A tryptophan in one of the target's helices offers a binder a broad aromatic surface, and the starting design lays the side chains of its third helix against it. The target is a glutathione S-transferase from Clathrus columnatus, possibly a single domain of the protein, and the binder is a 94-residue minibinder.

Target sequence: MSKPITLYTVGTPNGIPISVALHELGVEYNLRPISFKENEQKSEWFLKINPNGRIPAIVDHKNSDFAVFETSAILLYLGQHYDPEHKLSYDPIKEPNLYSEVVQWLCFAHGGIGPMQGQLHHFKNAAPEKIPYGIKRYFDETKRLYSVIEKRLETSGWLVGGRFTIADIKTFPWINGGHRAEIDMSEFPNIQAWLERIKARPAVEHVLTPQ

Starting binder: MPRFLEDLSEEDRRKVERFAAFLAENASALGSSEEMTMEDMLETMQSIIDNPDGDYDDLDEFYLYLSYKFDPEEIWEPQNVFFRTLHAKLAERR

Modelled complex:
Amino acid sequence: MSKPITLYTVGTPNGIPISVALHELGVEYNLRPISFKENEQKSEWFLKINPNGRIPAIVDHKNSDFAVFETSAILLYLGQHYDPEHKLSYDPIKEPNLYSEVVQWLCFAHGGIGPMQGQLHHFKNAAPEKIPYGIKRYFDETKRLYSVIEKRLETSGWLVGGRFTIADIKTFPWINGGHRAEIDMSEFPNIQAWLERIKARPAVEHVLTPQ
Amino acid sequence: MPRFLEDLSEEDRRKVERFAAFLAENASALGSSEEMTMEDMLETMQSIIDNPDGDYDDLDEFYLYLSYKFDPEEIWEPQNVFFRTLHAKLAERR
Repeated sequence: MSKPITLYTVGTPNGIPISVALHELGVEYNLRPISFKENEQKSEWFLKINPNGRIPAIVDHKNSDFAVFETSAILLYLGQHYDPEHKLSYDPIKEPNLYSEVVQWLCFAHGGIGPMQGQLHHFKNAAPEKIPYGIKRYFDETKRLYSVIEKRLETSGWLVGGRFTIADIKTFPWINGGHRAEIDMSEFPNIQAWLERIKARPAVEHVLTPQ
Repeated sequence: MPRFLEDLSEEDRRKVERFAAFLAENASALGSSEEMTMEDMLETMQSIIDNPDGDYDDLDEFYLYLSYKFDPEEIWEPQNVFFRTLHAKLAERR
């Protein structure tokens, strides 16, 4: 009996949300680690799954081996096919505005937090050449985006509807790493409380704990 | 000794070796089904450096993954030294 989902990843910030969602939903999956040593993400077989040659990606064996790539697309797909009780989202027909808010905050993280903070980490900590203007630009924008999250969390402590959703799942892994870019997290007490609530969840603890 | 280490200062080589040892110690948590030594991880690092089609973004995201999963402060500078070395070597091929 094969499991319904194969997940291709090594647990990158964009891949952690998928593992968390699968565990939260109780969906069995095969974890297929991608070898950077062998450059498997650029292999002919993986490019048929994701033509961009990046992780994460899934294949849904219960849906004719349908492949999905992009973290937010995968989260929305799992919501549609594996979350009938809307444990991590909302019914797009019965609660369309709450569903739209989930999509809005997914897009905010996908197009804003992730890319800006990713470039900040690169230029600050990994680039072979120091470019002070670039570092400051990404630092300032990343902090601005954190301020938007901080303000949003004032009302209920969650991004949407007063509870944990795929919006929080997509967003938290990047922000959990902000201190590594020397962002002063004491400026964001609502974010810190939010991160602690998320990390206390059994599914998140499982995914983030070293074996 | 992998070739990329030969170009590093003694201090930077020790930091990269510390990072490789850390990864080897935690290899099962990173998805490896095999026991790994520090030397195995240094070979892996050399293979990554030798691959001209490497994707900078996946490697930078892997850097962040380690900070989510482990986050020991004593490994932050060793990790940064490795990634700066990696990107310097990749840039030399461009």

The tryptophan is the target's Trp174, contacted by binder Glu61, Leu64 and Tyr68. Elsewhere, binder aspartates pair with the target's Lys42, Arg54 and Arg180, while binder helices 2 and 4 add flanking contacts. Each step edits the incumbent, the best design so far, and is compared with it. All structures and binding effects here are computed, not measured in a laboratory.

The first step combines L64I, F83N and R84L, and the binder ends up with far worse predicted binding. No reliable bound arrangement emerges. In the incumbent, Leu64 in helix 3 nestles among the target's Pro13, His121 and Trp174, while Phe83 and Arg84 in helix 4 rest on target Ala126. Branching, polarity and charge all change at once, so no single edit can be blamed.

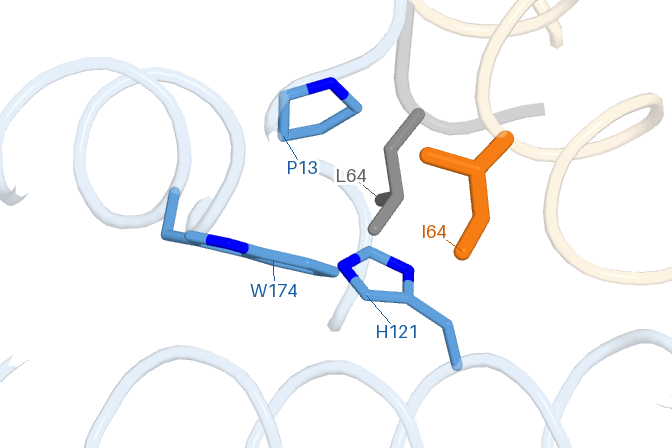
L64I beside target Pro13, His121 and Trp174, with the old side chain in gray, the new one in orange and target residues in blue. Throughout, dashed lines are the polar contacts of just the one model drawn; some don't hold up in repeat predictions, and the text doesn't count them.

Following E35L, the binder is predicted to bind about as strongly as before. Neither glutamate nor leucine keeps a contact with the target from this loop, which probably explains why removing a charge matters so little. The incumbent stays.

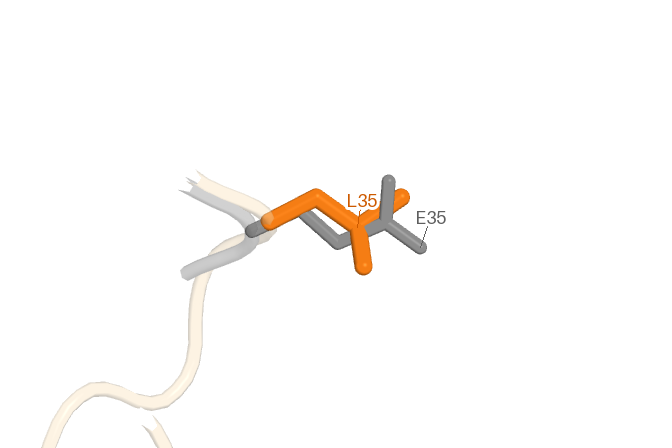
E35L, with the old binder laid onto the new pose and no target residue near enough to draw.

F62Y is predicted to be unfavorable. Either ring lies against the target's Phe36 from helix 3, but with tyrosine, binder Asn51 no longer nestles against target Asn39 and binder Asp55 loses its salt bridge to target Arg54. A new contact from binder Met36 to target Lys37 does not compensate. The added hydroxyl may unsettle the neighboring loop.

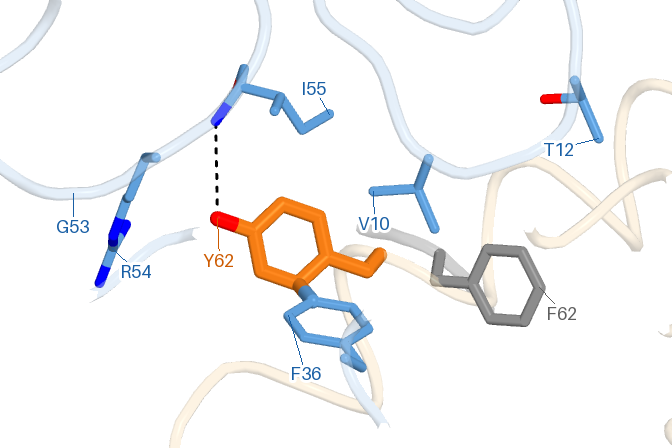
F62Y among target Val10, Thr12, Phe36, Arg54 and Ile55.

As for E61I, modelled binding ends up far worse, with no dependable placement on the target. Glu61 in helix 3 lies along the target's Thr12 and Trp174 and hydrogen-bonds to its Asn14. Isoleucine cannot make that bond and brings a branched, nonpolar group to a partly polar pocket, a likely cause of the loss.

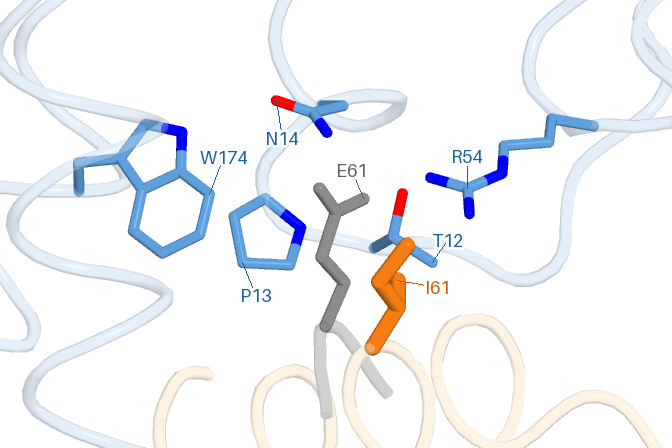
E61I near target Thr12, Pro13, Asn14, Arg54 and Trp174.

Following F83E, the binder is expected to bind much more weakly, and the complex becomes uncertain. The phenylalanine covers the target's Ala126, whose methyl group offers nothing to a carboxylate. Shielding a charge from water there is probably costly.

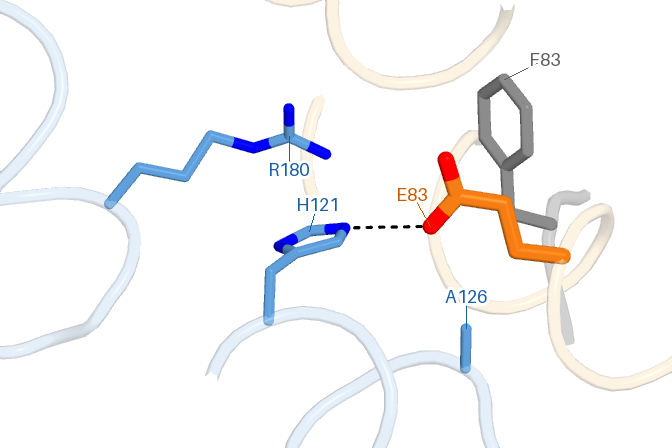
F83E with target His121, Ala126 and Arg180.

F83A has essentially no predicted effect. Alanine still touches the target's Ala126, and binder Tyr65 and Lys69 gain contacts with target Ile16 and Thr209, respectively. The large ring appears dispensable, but a tie does not replace the incumbent.

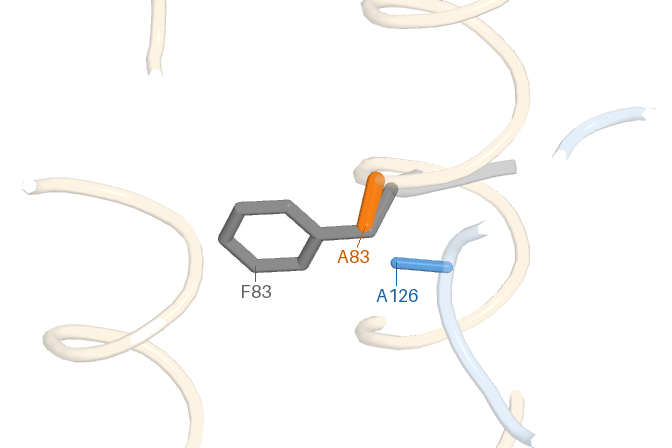
F83A next to target Ala126.

With F83L, the binder ends up binding about as well as before in the prediction. Leucine keeps the contact with target Ala126; binder Tyr65 reaches target Ile16, while binder Asp60 eases away from target His122. Taken together, the variants suggest that nonpolar character matters more than size at position 83. Phenylalanine stays.

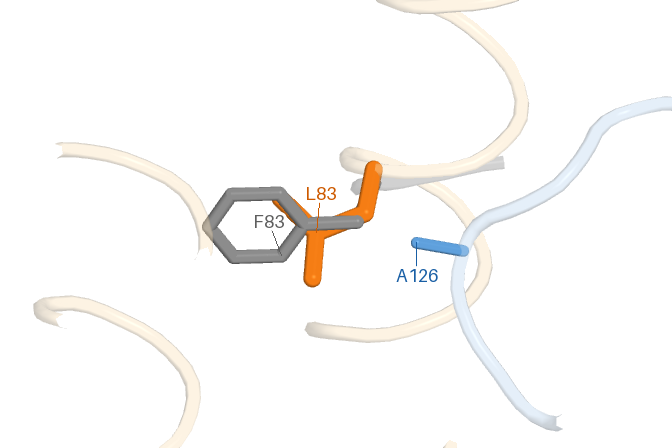
L83, introduced by F83L, next to target Ala126.

Following Y63G, computed binding is about as strong as before. Tyr63 in helix 3 leans on and hydrogen-bonds to the target's Asn125, whereas glycine only grazes target Arg180. That arginine gains a hydrogen bond from binder Asn80 and loses its salt bridge with binder Asp71, and binder Asp60 draws back from target His122. The tyrosine seems inessential, though the edit is not kept.

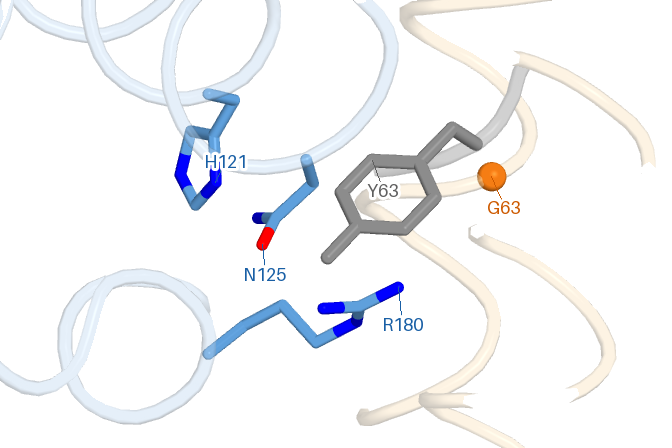
Y63G near target His121, Asn125 and Arg180.

N80F is predicted to be strongly unfavorable, leaving no trustworthy bound structure. Asn80 in helix 4 sits against the target's Asn125. A bulky phenyl ring may be too large or too nonpolar for a spot suited to a small amide.

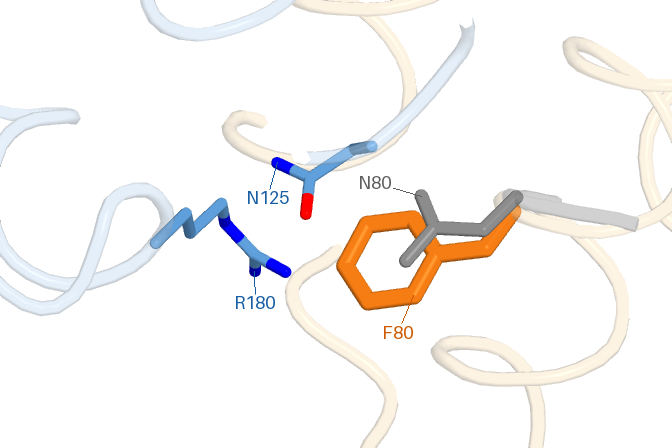
N80F with target Asn125 and Arg180.

As for Y65K, the binder ends up with worse predicted binding. Tyr65 in helix 3 lies over the target's Gly11. Lysine touches target Val10 instead, and binder Leu64 loses contact with target Pro13. A flat ring probably covers this uncharged loop better than a flexible, charged chain does.

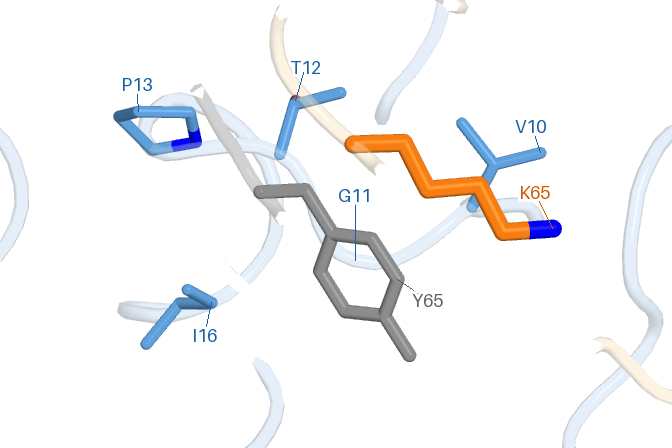
Y65K beside target Val10, Gly11, Thr12, Pro13 and Ile16.

Following D55L, E61I and N80M together, the binder is expected to bind far more weakly, and its position cannot be established. The edits remove the charge that pairs loop residue Asp55 with the target's Lys42 and Arg54, along with the polar groups facing target Asn14 and Asn125. E61I alone is similarly damaging, so this says little about the other two.

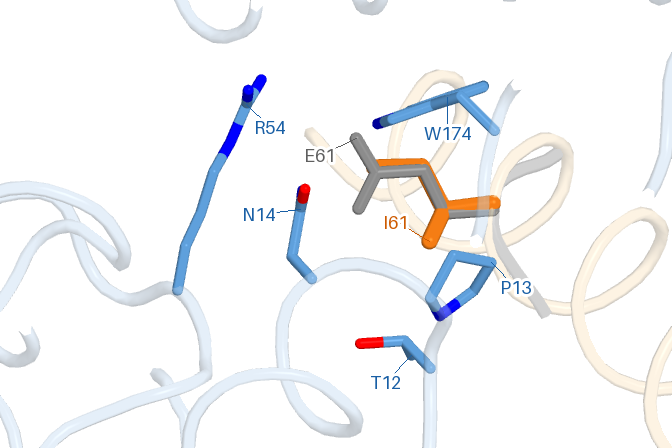
E61I near target Thr12, Pro13, Asn14, Arg54 and Trp174.

The combination of E61R, D71S and Q79N is computed to be strongly unfavorable. Binder Arg61 finds no lasting partner, perhaps because it brings positive charge near the target's Arg54. Loop residue Asp71 engages target His179 and forms a salt bridge with target Arg180, but serine retains only a backbone hydrogen bond to the arginine. Binder Asn79 also lacks glutamine's faint contact with that residue. Any of these changes could contribute.

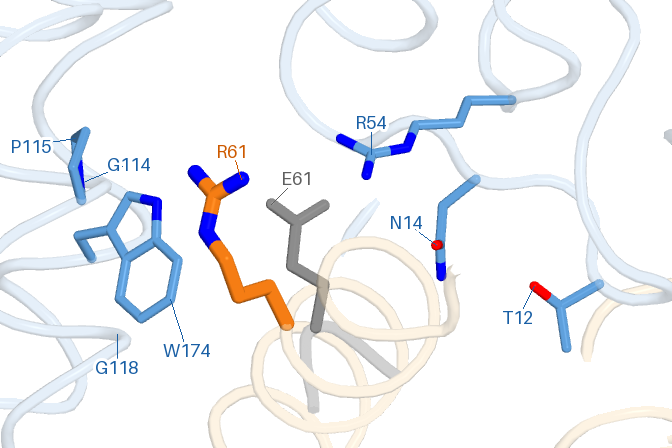
E61R with target residues including Thr12, Asn14, Arg54 and Trp174.

With M38K, S67A and Q79M, predicted binding ends up about where it was. Position 38 in helix 2 stays clear of the target, while positions 67 and 79 give up their contact with target Arg180, already marginal for Gln79. Binder Arg84 reaches target Ala127, and binder Tyr68 loses its hydrogen bond to the backbone of target Pro173. These changes may be minor or may offset one another, and none is kept.

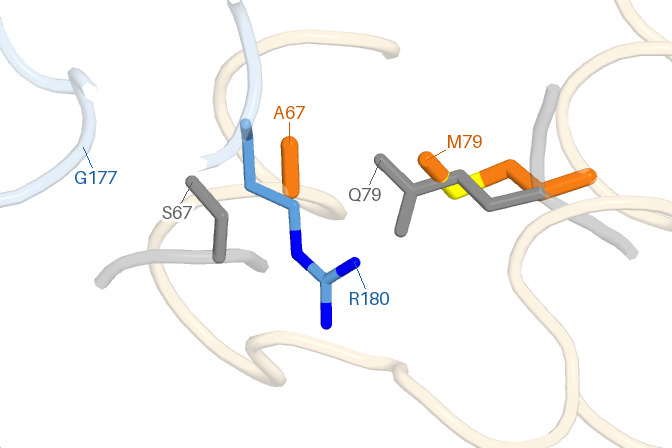
S67A and Q79M near target Gly177 and Arg180.

Following I48L, the binder is predicted to bind more strongly. Ile48 in helix 2 only brushes the target's Phe36 and Lys37, whereas leucine settles against Lys37. Moving the branch farther from the backbone probably gives a better fit to the lysine's hydrocarbon stem, and leucine also suits helices. Although binder Asp55 loses its salt bridge to target Arg54, this design becomes the incumbent.

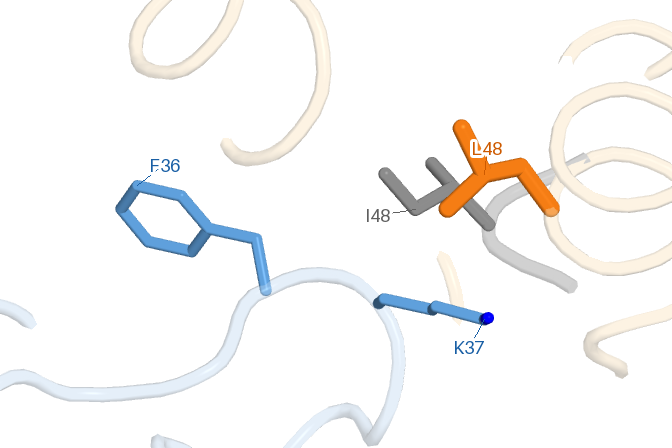
I48L beside target Phe36 and Lys37.

Together, E43D, T44S and N51E are predicted to be strongly unfavorable. In helix 2, position 43 has no contact either way, but Ser44 lacks threonine's methyl group and its contact with target Lys37. In the loop, Glu51 loses asparagine's light touch on target Asn39. Farther off, binder Phe70 and Gln79 lose hydrogen bonds to target Arg180, hinting at a wider shift that cannot be assigned to one edit.

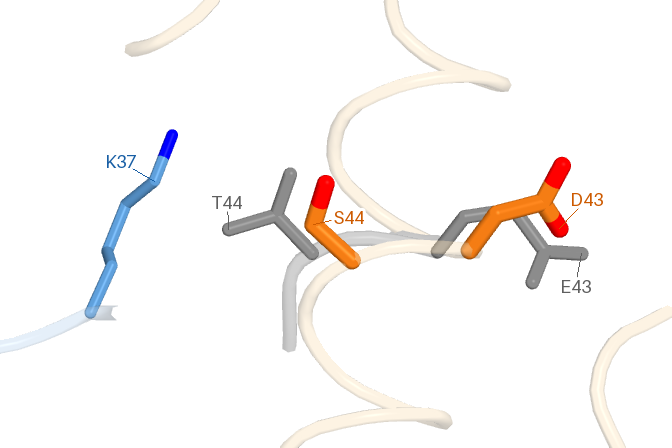
T44S and E43D with target Lys37.

As for P52K, the binder ends up binding worse in the model. Neither residue holds on to the target, so direct contacts do not explain the result. Proline may brace this binder loop, and the hydrogen bonds from the binder's Phe70 backbone and Gln79 to target Arg180 again disappear.

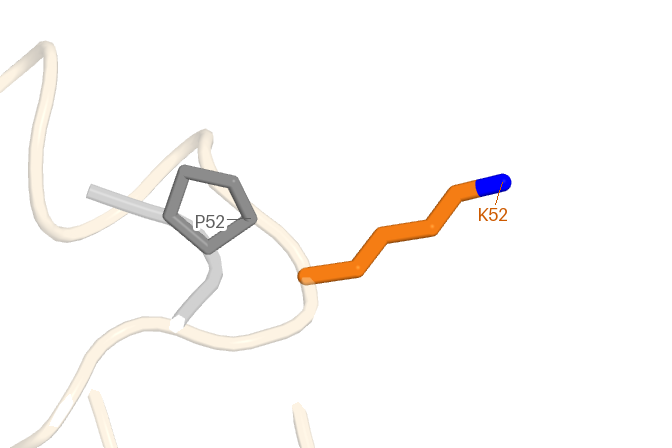
P52K, with no target residue near enough to draw.

Following E61T, predicted binding is weaker. In the current incumbent, Glu61 lies against the target's Phe36, while threonine only just reaches target Thr12. Binder Phe62 also separates from target Phe36, and binder Asp71 from target His179, despite a new hydrogen bond between binder Asn51 and target Asn39. Every replacement tried at position 61 removes the negative charge, suggesting that a long acidic side chain suits this spot near target Arg54.

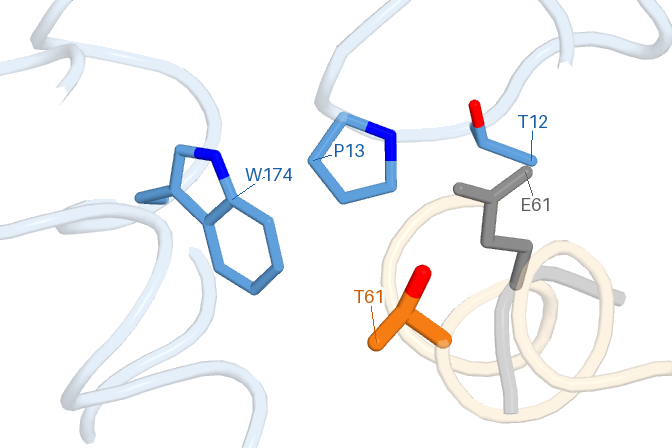
E61T near target Thr12, Pro13 and Trp174, with the old binder laid onto the new pose.

The set E35L, G54V and F62W is predicted to be favorable and is carried forward. Binder Leu35 still has no target partner. In the binder's loop, Val54 rests against target Asn39, which glycine hardly reaches, and Trp62 presents a broader ring to target Phe36. Binder Asp58 and Tyr65 gain contacts with target Lys42 and Phe36, respectively. E35L alone is neutral in the starting design, which points toward the other two edits, but neither is tested separately.

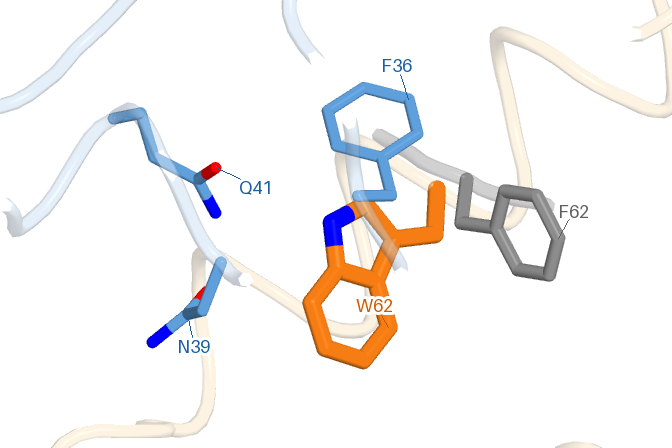
F62W beside target Phe36, Asn39 and Gln41.

This design is the overall best. It carries E35L, I48L, G54V and F62W, has a confidently modelled interface, and is predicted to bind far better than the start.

Final binder: MPRFLEDLSEEDRRKVERFAAFLAENASALGSSELMTMEDMLETMQSLIDNPDVDYDDLDEWYLYLSYKFDPEEIWEPQNVFFRTLHAKLAERR

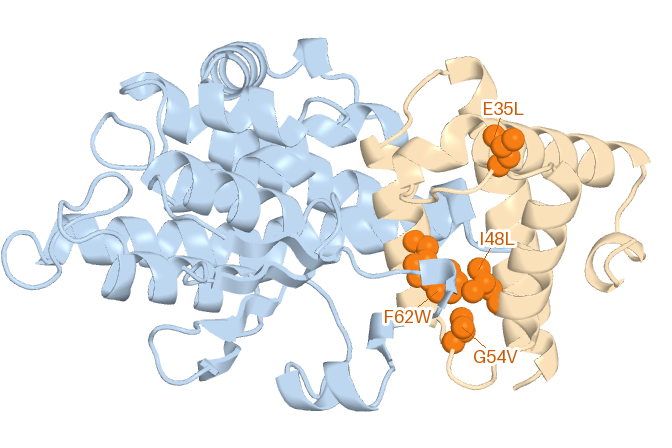
The whole final complex, with the target in pale blue, the binder in pale orange and side chains that differ from the start as orange spheres.

Against this target, the predictions favor a nonpolar and aromatic center on binder helix 3. Leu64 fits among target Pro13, His121 and Trp174, and Tyr68 hydrogen-bonds to the target backbone around Trp174, although neither is tested alone. Tyr65 covers target Val10, Gly11 and Phe36, with Trp62 also against Phe36. Beside them, the predictions favor leucine at binder position 48 against target Lys37, and support keeping Thr44, Pro52 and Val54.

Around that center, the favored design answers positive charge with acids. Binder Asp55, Asp57 and Asp58 pair with target Lys42, Asp57 and Glu61 with target Arg54, and Asp71 with target Arg180. On helix 4, the predictions favor keeping the small, polar Asn80 against target Asn125 and a nonpolar residue at position 83. They argue against replacing Glu61 or Pro52, placing charge at binder positions 65 or 83, adding a hydroxyl to the phenyl ring at 62, or putting a bulky aromatic group at 80.